User: The target is a COQ9 C-terminal domain-containing protein from Alphaproteobacteria.

Target sequence: MQDIKVKDDILLATLPNVVFDGWTDAVIESGAIEAGFDASMAVRAFPDGVNDILAHFADYINRRMATELVDQDLSEKGIGHRLEIAMRVRLAIEAPYREAVRKAMSYYAMPQHAPQGVQVVWKAVDEMWWGCGDDAVDFNYYTKRASLAAVYSATMVYWLNDDSENQEETILFYRRRLIDVVNAVKTRKKIFSKLEDVFCKLGGRQMANGLIKR

Starting binder: SEEEKFRRFMELFFVEMQKFLRRLMAAVDSGASQEVLDAIARELAQIALDIFEEVYGDSSDYEDPYG

Folding the sequences together gives this model.
Amino acid sequence: MQDIKVKDDILLATLPNVVFDGWTDAVIESGAIEAGFDASMAVRAFPDGVNDILAHFADYINRRMATELVDQDLSEKGIGHRLEIAMRVRLAIEAPYREAVRKAMSYYAMPQHAPQGVQVVWKAVDEMWWGCGDDAVDFNYYTKRASLAAVYSATMVYWLNDDSENQEETILFYRRRLIDVVNAVKTRKKIFSKLEDVFCKLGGRQMANGLIKR
Amino acid sequence: SEEEKFRRFMELFFVEMQKFLRRLMAAVDSGASQEVLDAIARELAQIALDIFEEVYGDSSDYEDPYG
């Protein structure tokens, strides 16, 4: 396997050309040459071609988000605020590559590529929850990921045509979608079991004990 | 099994989310207003909850954990 630095170099050299050429095996080869490698490095780094470089693009965004979130002070913020910060960080990272992201979303809209698209989205929201301090693997694990995956996906579609400064209209759209999830849960449930799940999402017994002491 | 439930959840989620995202993308591409986009997007939360209920059962049947 090629190391992550080589894949990053090829990815970053490839991204500007995707705007004009789309996601193709040829654009990856050109990216490898532009990054200073021979053409065969494209296949060695990305053996499954477009599928592999798109997965790596997603991994690159996730790694940069994780690094940025470490620098944020999230400890005193509620989960909705933390998720908003994570989304702002992701959009700022993705903004220079919006046209490449648009074409990636079109690639994943094809039925034969859609299963990988779902995996990419799932991993992105898993990283968002992890970066926001979600330390629990409980019965709400899937609800948290599925609901955020849906919100995230809709937000990314909305973002493609948002020309507002600092993507502020996209952030407002995202916030409204998070509120939609909360309201739908409340409407469907008269039982307060989801409030206990939210309590677990805030760091479980350890975080709750800390709040009580403070 | 929990693995079988997760796989079924992902299968249903995949199908329904693709349908939803195609609708939203078409509306965005056609220049739909913010009000129209919000109306389409409100279905999003219901889609996720419907799939959860299909696979894991209706959580609205749980006893009130506070009482």

Model: All structures and changes in binding here are predictions, not measurements.

User: In the first round, what do the binder mutations E2Y and P65Y do?

Model: Glu2, in helix 1, grazes target Tyr142, while loop residue Pro65 has no steady partner. The pair is predicted to weaken binding. The variant cannot be placed reliably, so contacts offer no explanation.

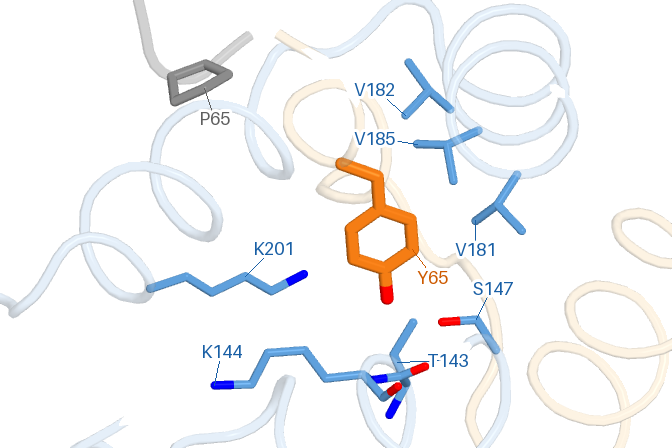
P65Y overlaid on the earlier pose, with the old side chain gray, the new one orange, and target residues including Thr143, Lys144 and Val185 blue. Throughout, dashed lines are the polar contacts of just the one model drawn; the text goes by what most predictions agree on, which may be fewer bonds.

User: What about D50L with Y66T?

Model: Asp50, in helix 2, forms a salt bridge with target Arg188; loop residue Tyr66 makes no lasting contact. Predicted affinity is about the same, so the start remains the running best. The binder shifts, and Leu50 rests against that arginine, perhaps replacing charge attraction with packing.

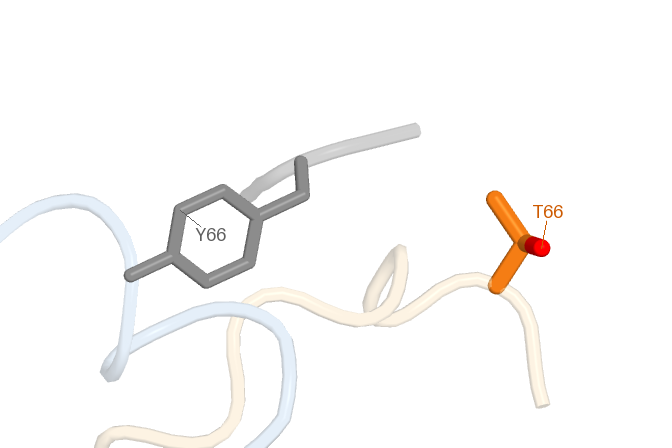
Y66T, with the old binder overlaid on the new pose and no target residue close enough to draw.

User: And F6L with F14T?

Model: In helix 1, Phe6 touches target Trp122 and Tyr142, and Phe14 meets target Ala114, Pro115 and Val118. Predicted affinity increases greatly, making this the running best. Leu6 keeps the tyrosine contact, Thr14 keeps the alanine and valine, and helix 2 gains contacts with target Arg188. Smaller side chains may let the helices settle better, though this round cannot separate the mutations.

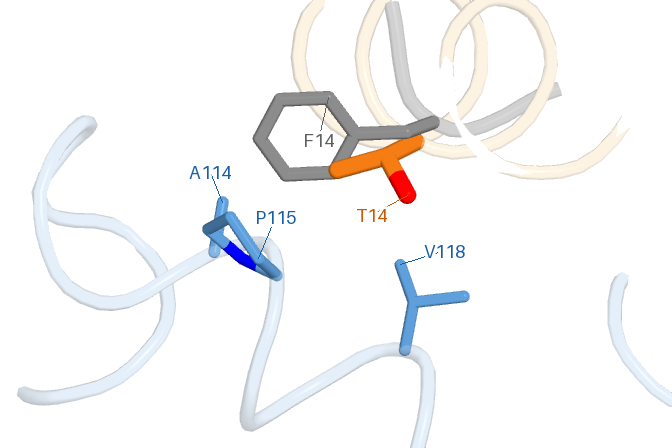
F14T beside target Ala114, Pro115 and Val118.

User: What does L37I do alone?

Model: Leu37, in helix 2, lies against target Tyr158. The mutation is predicted to strengthen binding and is kept. Ile37 has the same partner, but binder Phe13 and Leu44 now reach target Ala150 and Val151, respectively. The different branching may subtly adjust the fit.

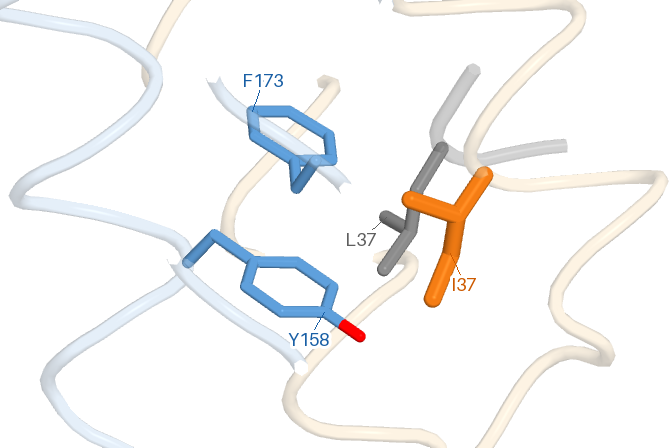
L37I beside target Tyr158 and Phe173.

User: How do D61F and P65N fare in the loop?

Model: Asp61 has no steady partner, while Pro65 now touches target Thr143, Lys144 and Val185. Predicted affinity hardly moves, and neither mutation is kept. Phe61 meets target Phe139 and Asn65 hydrogen-bonds to target Thr143, gains that may only offset losing proline's rigidity and packing.

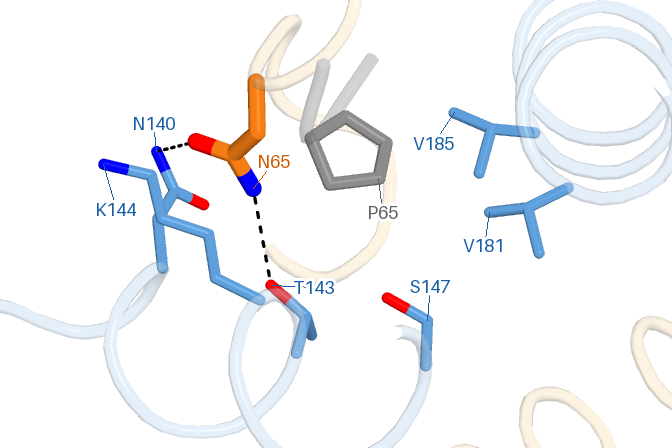
P65N among target Asn140, Thr143, Lys144 and Val185.

User: What about F13Y with E53L?

Model: Phe13, in helix 1, sits against target Val118, Ala149 and Ala150; Glu53, in helix 2, forms a salt bridge with target Arg188. Predicted affinity decreases sharply, so both mutations are dropped. Tyr13 adds hydrogen bonds to the target's Ser153 and Ala149 backbone, while Leu53 touches the arginine without pairing charges. Burying a hydroxyl, losing the bridge, or both could be responsible.

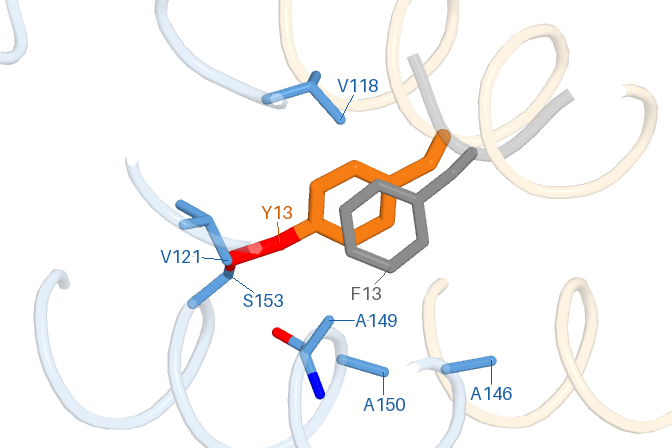
F13Y among target Val118, Ala149, Ala150 and Ser153.

User: And E2D with L49Q?

Model: Glu2 brushes target Tyr142, and Leu49, in helix 2, covers target Ala184, Val185 and Arg188. This pair is predicted to weaken binding and is set aside. Asp2 has no steady contact, and Gln49 only skims leucine's partners. A polar amide probably suits that largely nonpolar patch poorly, although Asp2 may contribute.

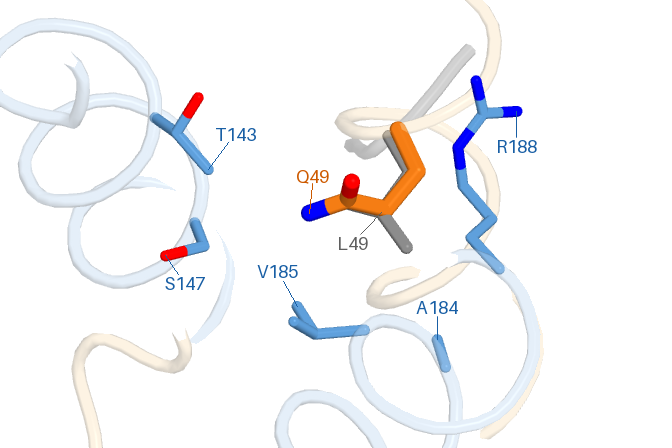
L49Q near target Ala184, Val185 and Arg188.

User: What happens with F20W and V28H?

Model: In helix 1, Phe20 just reaches target Ala154, and Val28 touches target Asn161. Predicted affinity decreases, and the running best stands. Trp20 meets target Ser153 and Ala154, and His28 hydrogen-bonds to the asparagine. However, the binder shifts and its Phe13 and Met17 leave target Ala150, suggesting that the added bulk disrupts neighboring packing.

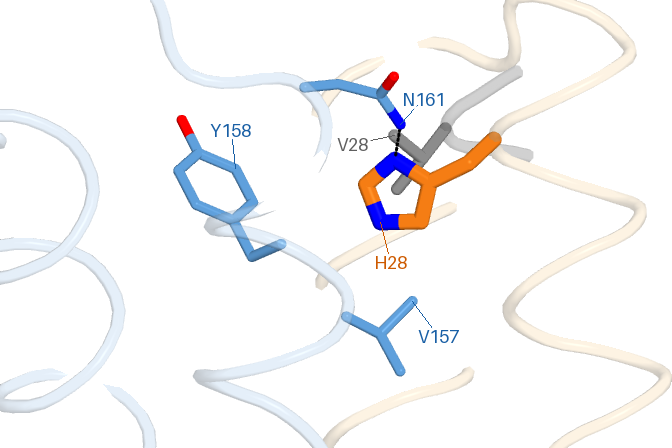
V28H beside target Val157, Tyr158 and Asn161.

User: How about R22Y with D38Y?

Model: Arg22, in helix 1, grazes target Ala109; Asp38, in helix 2, forms salt bridges with target Arg176 and Arg177. The pair is predicted to weaken binding greatly and is discarded. No reliable bound arrangement emerges, so losing those bridges is only a plausible cause.

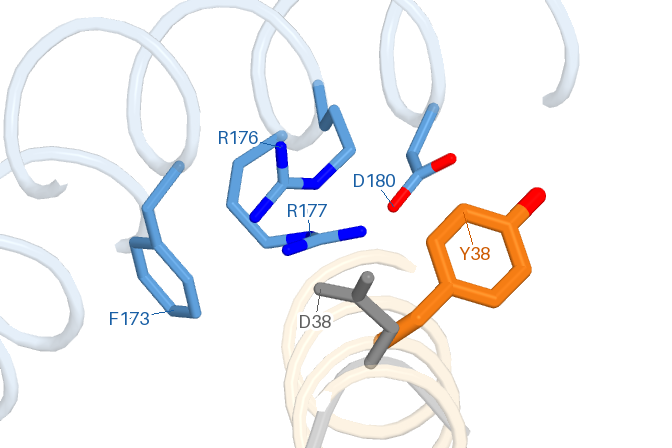
D38Y overlaid on the earlier pose, near target Phe173, Arg176, Arg177 and Asp180.

User: What does Y66N do?

Model: In the running best, Tyr66 nestles among target Leu83, Trp129, Leu178, Val181 and Val182 and hydrogen-bonds to target Ser147. Predicted affinity is essentially unchanged, and tyrosine stays. The binder shifts and Asn66 finds no steady partner. The contacts do not explain why this costs so little.

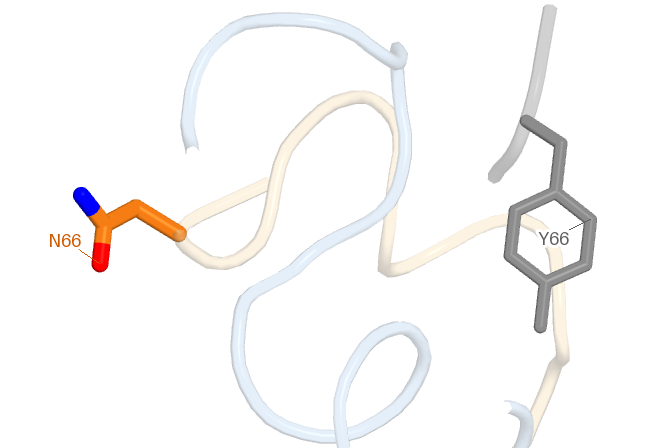
Y66N, with the old binder superimposed on the new pose and no target residue within drawing distance.

User: And L24F with A45I?

Model: Leu24, in helix 1, touches target Ala154 and Val157; Ala45, in helix 2, touches target Asp180 and Val181. Together the mutations are predicted to strengthen binding, and both carry forward. Phe24 reaches target Val157, Tyr158 and Phe173, while Ile45 meets target Val151, Arg177 and Val181. Either or both may fill spare space with nonpolar surface.

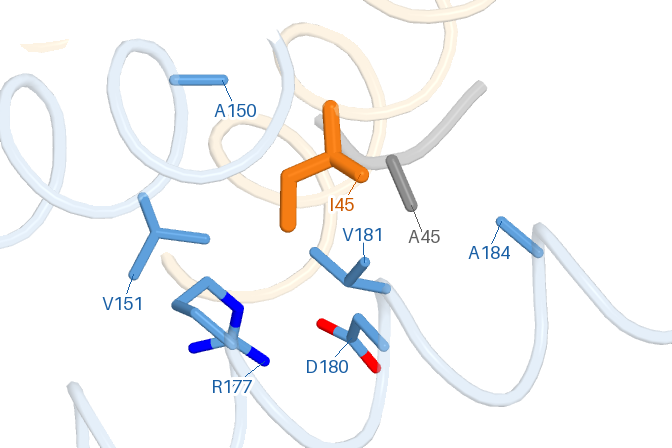
A45I among target Val151, Arg177, Asp180 and Val181.

User: What about Q18R with Q34E?

Model: Gln18, in helix 1, hydrogen-bonds to the target's Ala109 backbone, and Gln34, in helix 2, to target Tyr158. Predicted affinity stays about level, so the glutamines remain. Both bonds survive, Arg18 reaches target Pro111, and Glu34 adds a salt bridge with target Arg176. The cost of stripping water from the new charges may cancel these gains.

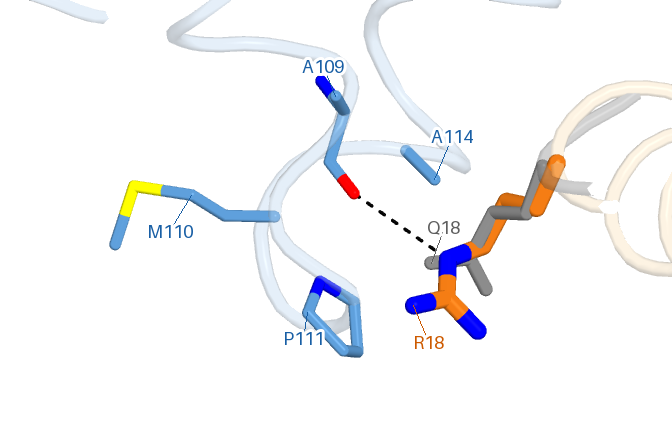
Q18R beside target Ala109, Met110, Pro111 and Ala114.

User: How do M17W and I37L fare?

Model: Met17, in helix 1, touches target Val118 and Ser153, and Ile37 touches target Tyr158. Predicted affinity increases, giving a new running best. Trp17 spreads across target Tyr108, Ala114, Gly117, Val118 and Val121 and hydrogen-bonds to the serine; Leu37 keeps the same partner. The broad ring may explain the gain, since leucine was the less favored choice at 37 earlier, but this round isolates neither mutation.

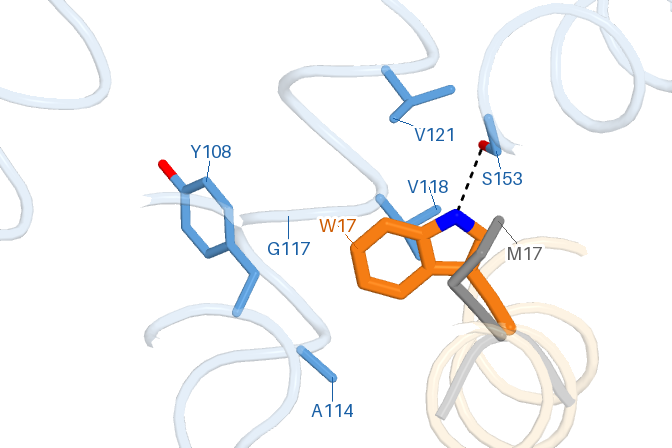
M17W among target Tyr108, Val118, Val121 and Ser153.

User: What if W17F follows?

Model: Trp17 supplies that broad packing and the bond to target Ser153. Little changes in predicted affinity, and tryptophan stays. Phe17 touches target Gly117, Val118, Val121 and Ser153 without the hydrogen bond, suggesting that aromatic packing matters more than the bond.

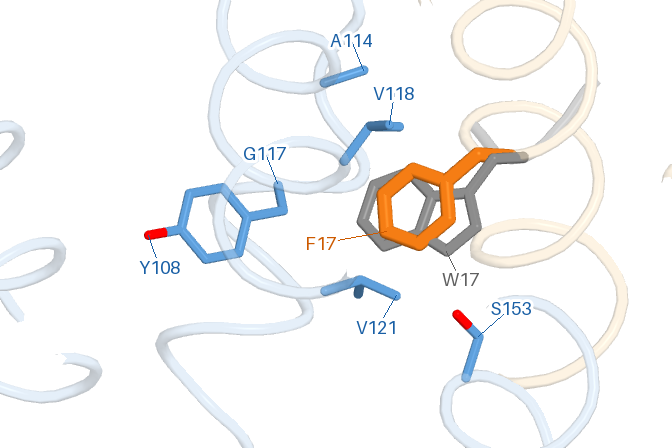
W17F among target Gly117, Val118, Val121 and Ser153.

User: And T14F?

Model: Thr14 lies against target Ala114, Pro115 and Val118. Restoring phenylalanine leaves predicted affinity about the same, so threonine is retained. Phe14 has the same partners. This hints that F6L drove the large gain in round three, although the surrounding binder has since changed.

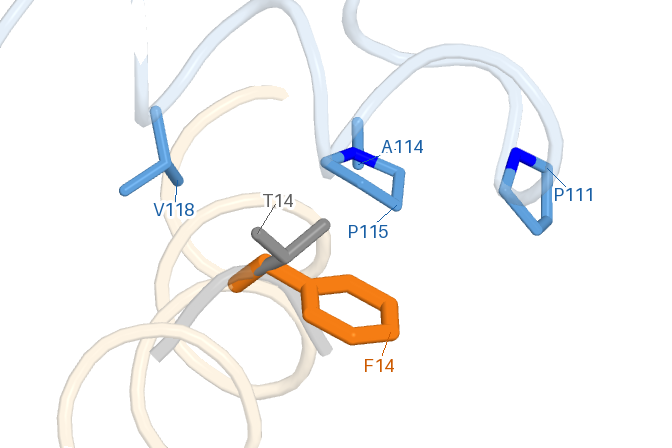
T14F beside target Pro111, Ala114, Pro115 and Val118.

User: Which design is best overall, and what does this target want?

Model: The round thirteen design, carrying F6L, F14T, M17W, L24F and A45I, is predicted to bind far more strongly than the start.

Its sequence: SEEEKLRRFMELFTVEWQKFLRRFMAAVDSGASQEVLDAIARELIQIALDIFEEVYGDSSDYEDPYG

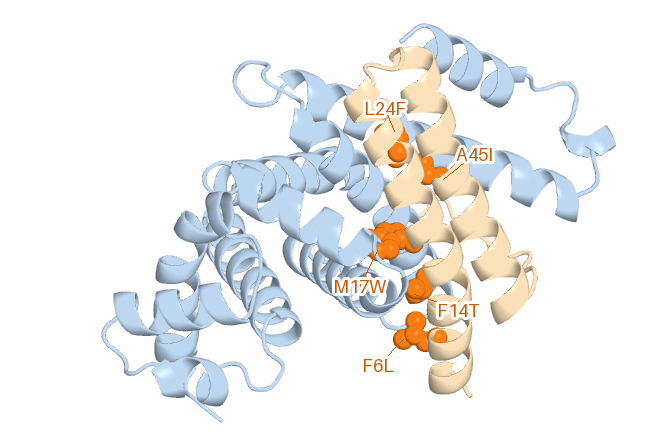
The whole final complex, with the target pale blue, the binder pale orange, and side chains that differ from the start as orange spheres.

The predictions favor a nonpolar face across both binder helices. They prefer an aromatic ring at 17, against target Val118 and Val121, along with leucine at 6, phenylalanine at 24 and isoleucine at 45, although these gains all come from paired mutations. Position 37 takes a branched hydrophobic residue against target Tyr158, with isoleucine ahead when compared alone. Position 14 accepts threonine or phenylalanine, and the loop mutations offer no clear gain.

The predictions also favor keeping binder Asp38 opposite target Arg176 and Arg177, and binder Glu53 opposite target Arg188. With the same caution about pairs, they argue against removing those charges, adding polar groups at 13 or 49, enlarging 20 and 28 together, or placing tyrosines at both 2 and 65.